The target was a chitin-binding type-2 domain-containing protein from Opisthokonta.

Target sequence: MRSFNLFAVLSYSVLAVAFTCPKEDIMRTKCMGPKDCLYPNPDNCETFIHCEVNADGVSGRPTVKKCPADLLWNDEKKWCDWPRYSTCPPCSAE

Starting minibinder sequence: SNNISAEVKLSEDGSLLQILIADNGKDYWIAFRKKNGKVTFEQDKDAGLSQKQIKEMKKIYKKIKKTDSEKEKKKLYKEILKVIKQ

Co-folded model of the target and the binder:
């Protein structure tokens, strides 16, 4: 039985982002600026989370985005940055 | 028409230019690097940019590296945005 890969892929897609987009940020900014609604992904510092505003205008859908090569998320600056300047915490062991 | 805004960060040594683009609430980044005399281009998703557009933006990035004027840099960032919208 070699179908386990299909289930793993579906599980990843459905449960990969547990982040809840903060409504206050969405209502204040409407995520219209390029640094609006960006957050760390604690599971992978080579990525970050961008929230897209839903049709209701007050909730958001989180999307994982990759940093440019060799860079890690810097949440203080809201940019991907060199690793020695990154503020992204390491992914938790376990 | 389209509303595009951007935030730009140039690294201290000018070897990395990152541009975060907001295009009607659709956000993406592009990046230019200079390493060993070569300029490369990256993006987080396909923005539909042609090779000609990328070459024009690389020329603009090289101009950004040559100037210390913040007013001139701001004009050059706007030129990059114009190339994206062509």
């Amino acid at each position: 039985m070699r179908s386990f890969n299909l289930f793993a892929v579906l599980s990843y897609s459905v449960l990969a982002v547990a982040f809840t987009c903060p409504k206050e940020d969405i209502m204040r900014t409407k995520c219209m600026g390029p640094k609006d609604c960006l957050y760390p992904n604690p599971d992978n510092c080579e990525t970050f989370i961008h929230c897209e505003v839903n049709a209701d205008g007050v909730s958001g859908r989180p999307t994982v985005k990759k940093c440019p090569a060799d860079l890690l998320w810097n949440d203080e600056k809201k940019w991907c940055d060199w690793p020695r300047y990154s503020t992204c915490p390491p992914c938790s062991a376990e | 028409s389209n509303n595009i805004s951007a935030e730009v960060k140039l690294s201290e040594d000018g070897s990395l230019l990152q541009i975060l683009i907001a295009d009607n609430g659709k956000d993406y980044w592009i990046a230019f690097r200079k390493k060993n005399g070569k300029v490369t281009f990256e993006q987080d998703k396909d923005a539909g940019l042609s090779q000609k557009q990328i070459k024009e933006m690389k020329k603009i990035y090289k101009k950004i590296k040559k100037t210390d004027s913040e007013k001139e840099k701001k004009k050059l960032y706007k030129e990059i945005l114009k190339v994206i919208k062509q």

Nobody measured binding here; every structure and effect came from a predictive model.

## Variant 1: A22N

We began with A22N, on the binder's second strand, where alanine rested against the target's Pro34. Compared with the starting design, it produced tighter predicted binding and became the reference, the best design so far.

Asn22 hydrogen-bonded to the backbone of the target's Cys31 and Gly33 and lay against Met32, Gly33 and Pro34. An amide can pair with exposed loop backbone as a methyl group cannot. That may have helped in this setting, even though the binder's Leu20 lost touch with Pro34 and its Asp27 lost a hydrogen bond to His50.

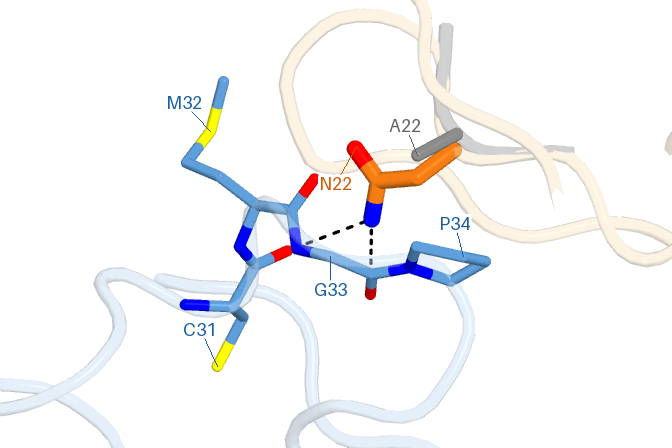
A22N beside Cys31, Met32, Gly33 and Pro34, with the old side chain in gray, the new one in orange and target residues in blue. In every panel, a dashed line is a polar contact in that particular model; the text follows the consensus of the predictions, so the two can differ.

## Variant 2: D27L

Next came D27L, on the third strand. The aspartate touched the target's His50, and its backbone hydrogen-bonded to Lys65. What this variant did to predicted binding, relative to the reference, was improve it, so we carried Leu27 forward.

Leucine kept both interactions and also reached the target's Pro34, Leu38 and Phe48. Those neighbors are nonpolar, so they probably suited a hydrocarbon side chain better than a carboxylate, which is costly to pull out of water.

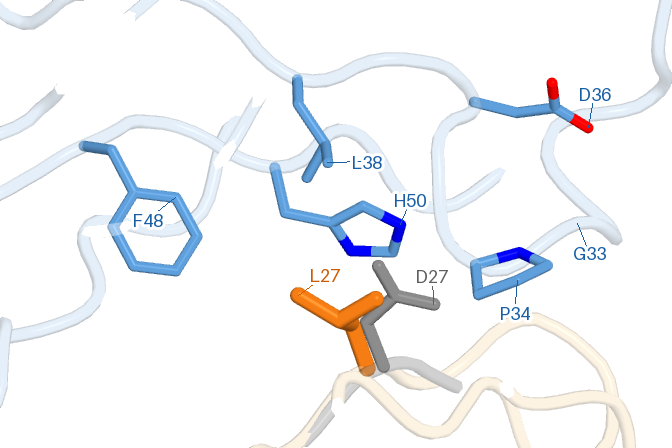
D27L among the target's Pro34, Leu38, Phe48 and His50.

## Variant 3: K9L and K26L

Here two binder lysines changed together, K9L and K26L. Lys9, on the first strand, lay against the target's Trp79. Lys26, on the third, formed a salt bridge with Glu52 but also sat near the positive Arg61. The prediction put this variant on par with the reference, and neither substitution was kept.

Leu9 touched Trp79 and Lys35, while Leu26 rested on Glu52. Losing an attraction may have been offset by losing a repulsion and adding some packing, though we could not separate the two substitutions.

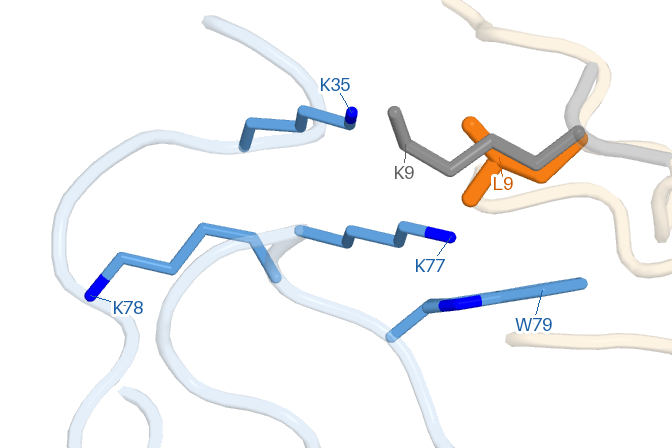
K9L near the target's Lys35, Lys77, Lys78 and Trp79.

## Variant 4: D46Q

D46Q took us to a binder loop, where the aspartate formed a salt bridge with the target's Lys65. Its predicted affinity came out even with the reference, and Asp46 stayed.

Glutamine still engaged Lys65, now through a hydrogen bond. A neutral polar partner was apparently enough here, so the charge did not seem essential.

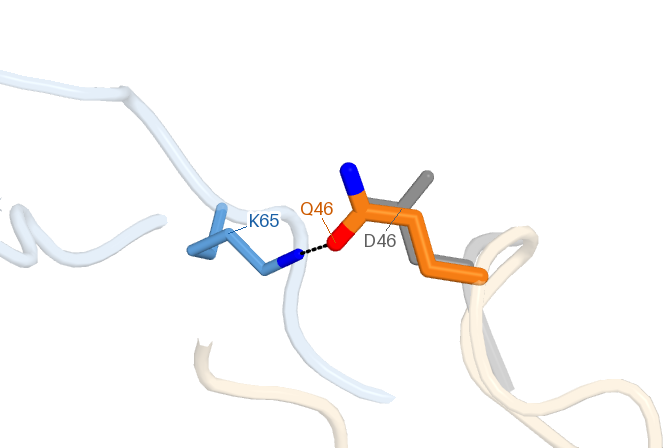
D46Q next to the target's Lys65.

## Variant 5: V8F

V8F replaced a first-strand valine that had no consistent contact with the target. Compared with the reference, it produced tighter modelled binding, and Phe8 was adopted.

The new ring only grazed the target's Trp79. Meanwhile, the binder's Glu7 lost a salt bridge to Lys35, Gln18 lost its packing against Cys80, and Leu27 lost touch with Leu38. These contacts did not explain the gain. Phenylalanine might have steadied the binder's own fold, but that was only a guess.

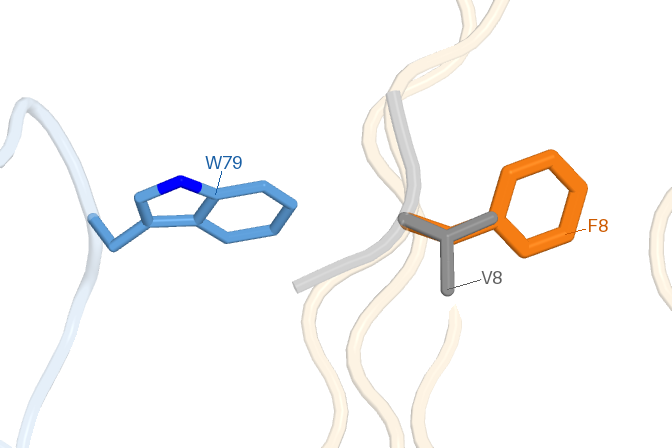
V8F with the target's Trp79.

## Variant 6: L16Q and D44L

This variant combined L16Q and D44L. The binder's Leu16, on the second strand, sat against the target's Leu71 and Trp82, while Asp44, in a loop, formed a salt bridge with Lys65. What the pair did to predicted binding was reduce it sharply, and we kept the reference.

Gln16 hardly reached its nonpolar neighbors, and Leu44 lay against Lys66 with no charge to offer Lys65. The binder's third strand also lost the hydrogen bonds from Leu27 to Lys65 and from Trp29 to Lys66, along with the Lys26 salt bridge to Glu52. Weaker hydrophobic packing and lost charge pairing were both plausible causes, and either substitution could have been responsible.

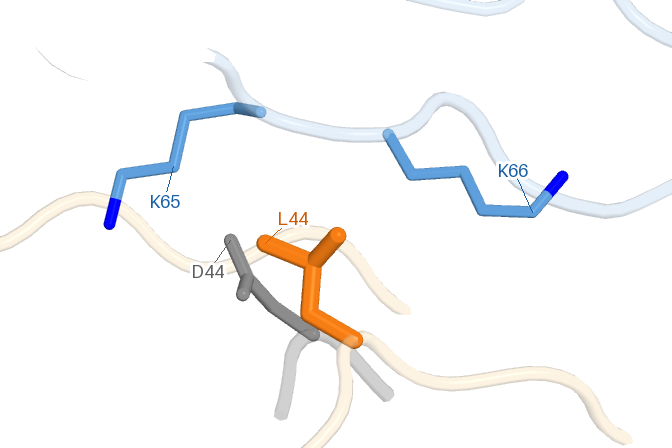
D44L beside the target's Lys65 and Lys66.

## Variant 7: E42K

E42K reversed a charge on the fourth strand. The glutamate rested on the target's Pro68 and hydrogen-bonded to the backbone of Ala69. The model rated this variant a likely looser binder than the reference, so it was dropped.

Lys42 found no lasting contact, and the binder's Ala31 also came away from Pro68. Glutamate can accept a hydrogen bond from a backbone amide, whereas the lysine side chain cannot. The likely cost was the loss of a specific hold on this target loop.

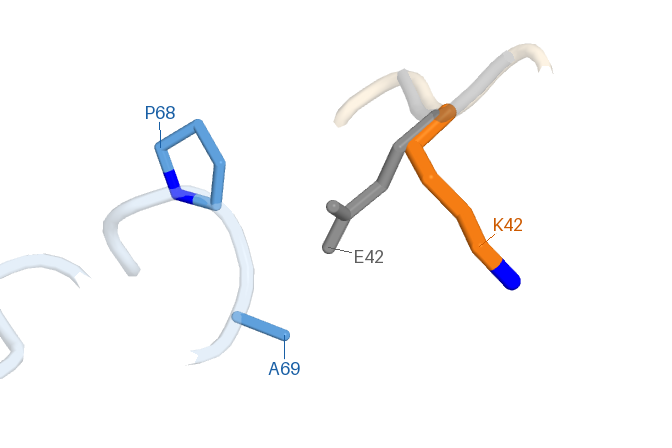
E42K near the target's Pro68 and Ala69.

## Variant 8: L49M

L49M changed a binder loop residue that made no regular contact with the target. In predicted affinity it came out even with the reference, and it was not kept at this point.

Methionine stayed clear of the target too, although the binder's Asp44 gained some packing against Lys65. Exchanging similar nonpolar side chains away from the interface presumably changed little.

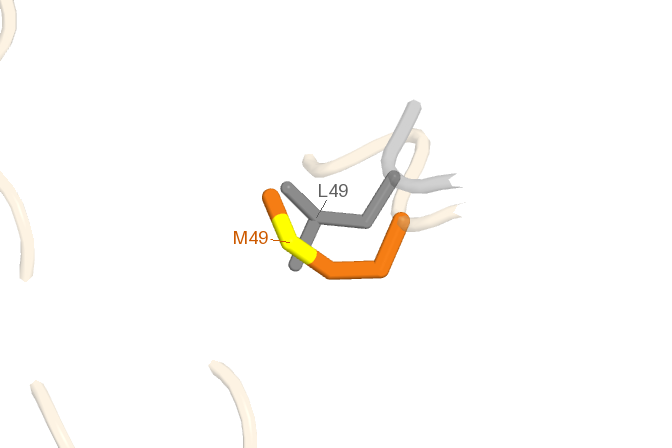
L49M, with no target residue close enough to be drawn.

## Variant 9: L20A and L49M

L49M then returned alongside L20A. The binder's Leu20, on the second strand, lay against the target's Trp79, while Leu49 remained outside the interface. Together the substitutions produced tighter predicted binding than the reference, and both were carried forward.

Ala20 still touched Trp79, Met49 had no steady partner, and Asp44 again packed against Lys65. Since L49M alone had made no clear difference in the same reference, L20A was the likelier source of the gain. Perhaps a smaller side chain let the tryptophan settle more comfortably, though the contacts themselves offered no explanation.

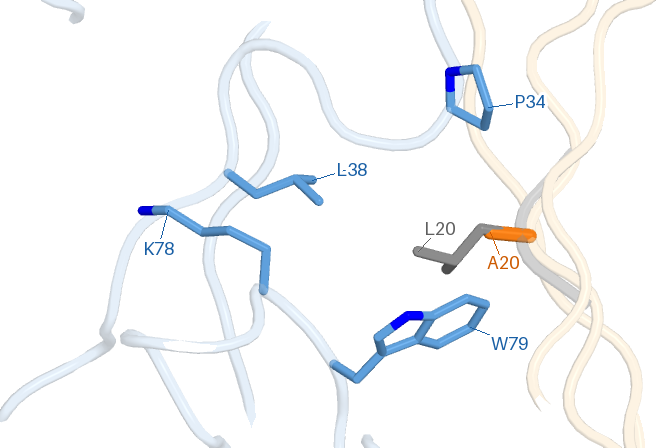
L20A with the target's Pro34, Leu38, Lys78 and Trp79.

## Variant 10: E42G

E42G removed the side chain of the binder's Glu42, which now lay against the target's Pro68 and Ala69 and hydrogen-bonded to the Ala69 backbone. Its effect on predicted binding, relative to the reference, was to reduce it. Glutamate stayed.

Gly42 had no stable contact. The binder's Trp29 also traded Lys66 and Cys67 for Trp79 and Cys80, losing its hydrogen bond. Since both lysine and glycine fell short, the missing glutamate interactions seemed a better explanation than positive charge alone.

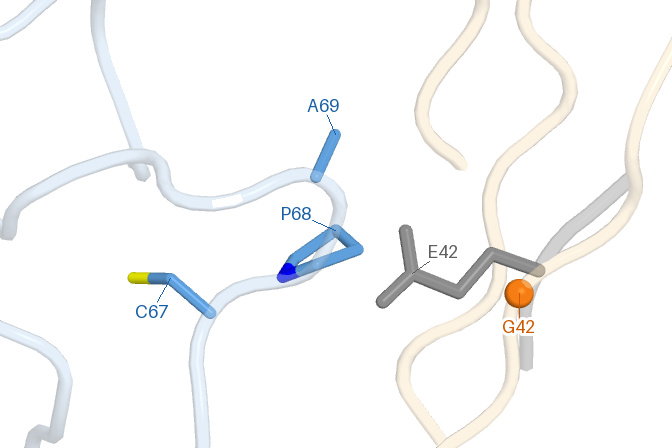
E42G beside the target's Cys67, Pro68 and Ala69.

## Variant 11: K9E

K9E reversed the charge of the binder's Lys9, which lay on the target's Trp79 and close to the positive Lys77. The prediction left this variant level with the reference, and it was set aside.

Glu9 kept the packing, added a hydrogen bond to Trp79 and removed the like-charge pairing. That sounded favorable, but charges that remain exposed to water often matter little. Together with the earlier leucine, this suggested a tolerant position.

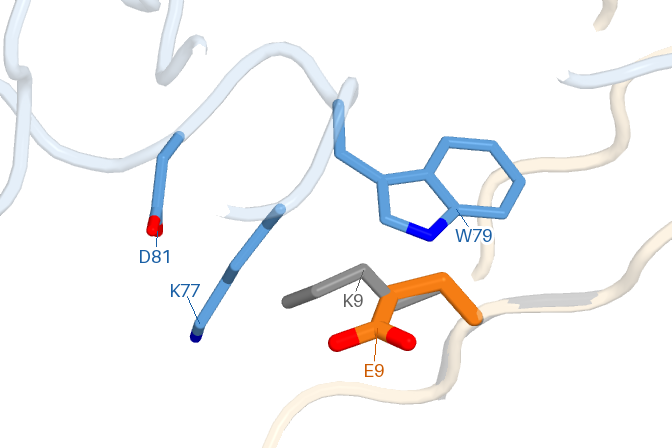
K9E near the target's Lys77, Trp79 and Asp81.

## Variant 12: S5M

S5M replaced a first-strand serine that hydrogen-bonded to the backbone of the target's Met32. Set against the reference, its computed affinity came out even, so we retained serine.

Met5 gave up that bond and leaned on Pro34. Either the new packing made up for the loss, or neither interaction contributed much.

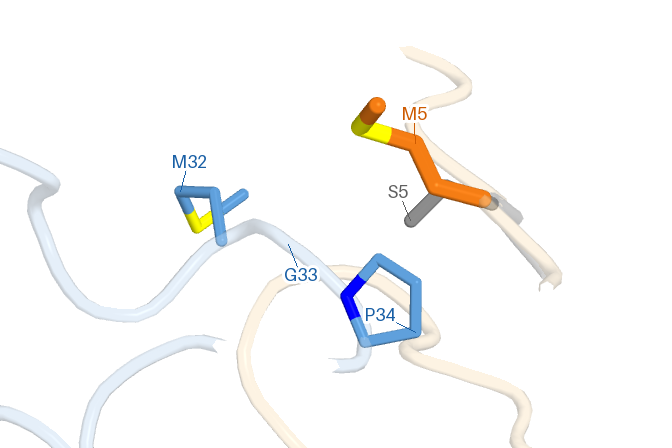
S5M beside the target's Met32, Gly33 and Pro34.

## Variant 13: Q18E and A31G

Next we had Q18E with A31G. The binder's Gln18, on the second strand, lay against the target's Trp79 and hydrogen-bonded to the Cys80 backbone. Ala31, on the third, touched Pro68. The pair produced much looser predicted binding than the reference and was discarded.

Glu18 touched Leu71, Trp79 and Cys80, but its hydrogen bond now went to Trp79. Gly31 lost hold of the target, and the binder's Trp29 shifted from Lys66 toward Trp73 and Trp79. Glutamate cannot donate a hydrogen bond to a backbone carbonyl as glutamine can, while glycine removes packing and tends to loosen strands. Either change, or both, could have caused the drop.

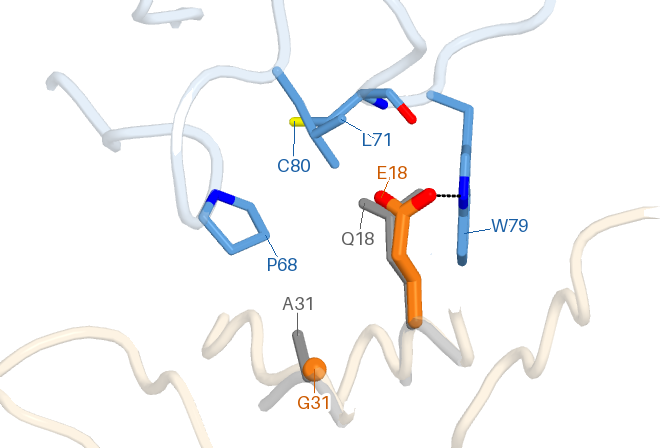
Q18E and A31G with the target's Pro68, Leu71, Trp79 and Cys80.

## Variant 14: S5A

S5A removed just the hydroxyl through which the binder's Ser5 bonded to the target's Met32 backbone. What it did to modelled binding was essentially nothing, and the reference stood.

Ala5 touched Pro34, while the binder's Asn22 lost its contact with that proline. With alanine and methionine both tolerated, the serine's hydrogen bond looked dispensable.

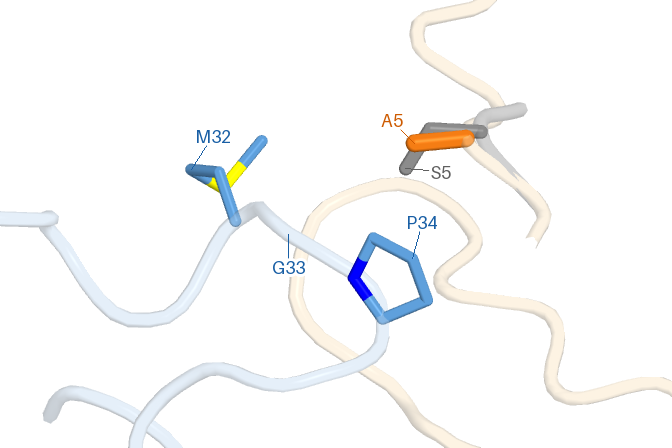
S5A near the target's Met32, Gly33 and Pro34.

## Variant 15: W29L

W29L shrank a large third-strand residue. The binder's tryptophan covered the target's Phe48, Lys66, Cys67 and Pro68 and hydrogen-bonded to the Lys66 backbone. The model placed the variant roughly on par with the reference, so Trp29 remained.

Leucine kept Phe48 and Pro68 and picked up Trp79, but lost the hydrogen bond. Elsewhere, the binder's Asp46 lost its salt bridge to Lys65. Nonpolar coverage seemed to matter more here than the indole ring itself, a reminder that a well-connected residue can still be replaceable.

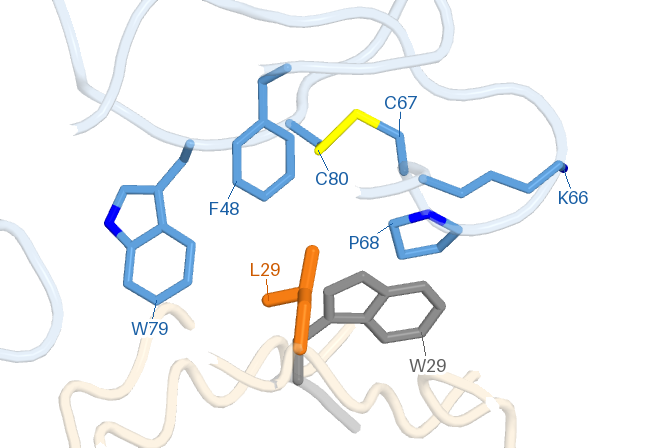
W29L among the target's Phe48, Lys66, Cys67, Pro68 and Trp79.

## Variant 16: N22A

N22A undid the first substitution. The binder's Asn22 was still hydrogen-bonded to the backbone of the target's Cys31 and Gly33 and resting against Met32, Gly33 and Pro34. The predicted affinity came out even with the reference, and we kept asparagine.

Ala22 touched Gly33 and Pro34 without those bonds, and the binder's Ser5 lost its bond to Met32. Asparagine's early advantage therefore seemed to depend on context. The substitutions adopted since may have made its hydrogen bonds less necessary.

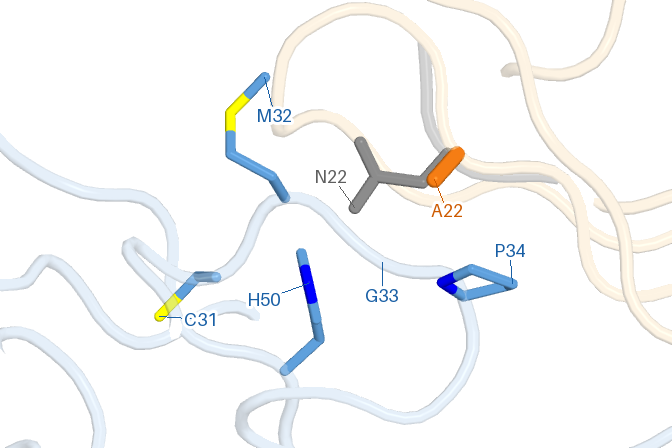
N22A with the target's Cys31, Met32, Gly33, Pro34 and His50.

## Variant 17: L16F and E42S

This variant paired L16F with E42S. The binder's Leu16 sat on the target's Leu71 and Trp82, and Glu42 held Pro68 and Ala69 through packing and a hydrogen bond. Compared with the reference, the pair produced looser predicted binding and was not adopted.

Phe16 kept both of leucine's partners, but Ser42 only brushed Pro68, and the binder's Arg33 also lost its hydrogen bond to the Ala69 backbone. The earlier results at position 42 made the short serine the likelier cause, although a cost from phenylalanine could not be excluded.

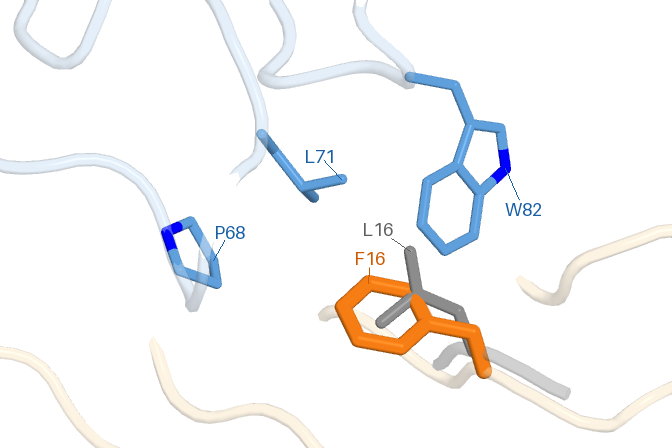
L16F beside the target's Pro68, Leu71 and Trp82.

## What the target wants

The best design overall was variant 9, carrying V8F, L20A, A22N, D27L and L49M. It was predicted to bind far better than the starting design, with a confidently modelled interface.

Final sequence: SNNISAEFKLSEDGSLLQIAINDNGKLYWIAFRKKNGKVTFEQDKDAGMSQKQIKEMKKIYKKIKKTDSEKEKKKLYKEILKVIKQ

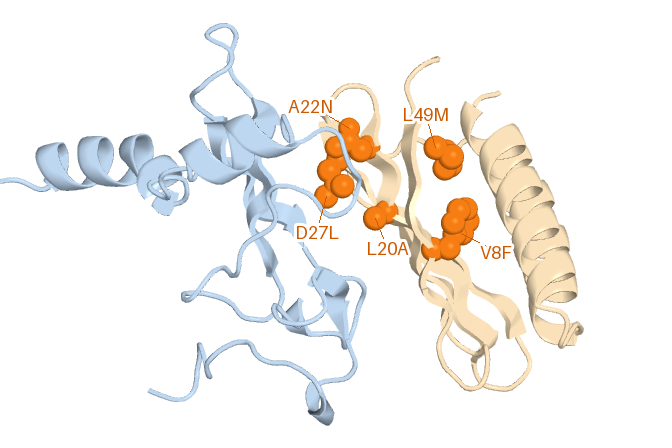
The final complex, with the target in pale blue, the binder in pale orange and the side chains that differ from the start as orange spheres.

The predictions favored nonpolar side chains over the target's Pro34, Phe48 and Pro68: leucine at binder position 27, and tryptophan or leucine at 29. They also favored a small residue at 20, facing Trp79, and phenylalanine at 8, for reasons the contacts left unclear.

Among the polar contacts, the clearest predicted preference was for the binder's Glu42 against the target's Pro68 and Ala69. Asn22 helped early but later proved replaceable, and binder positions 5, 9, 46 and 49 tolerated the substitutions tried.

With less certainty, because they changed only in pairs, the predictions favored keeping the binder's Leu16 against Leu71 and Trp82, Gln18 against the Cys80 backbone, Ala31 against Pro68 and Asp44 beside Lys65. Above all, they argued against replacing Glu42 with lysine or glycine, and probably serine, and against combining L16Q with D44L or Q18E with A31G.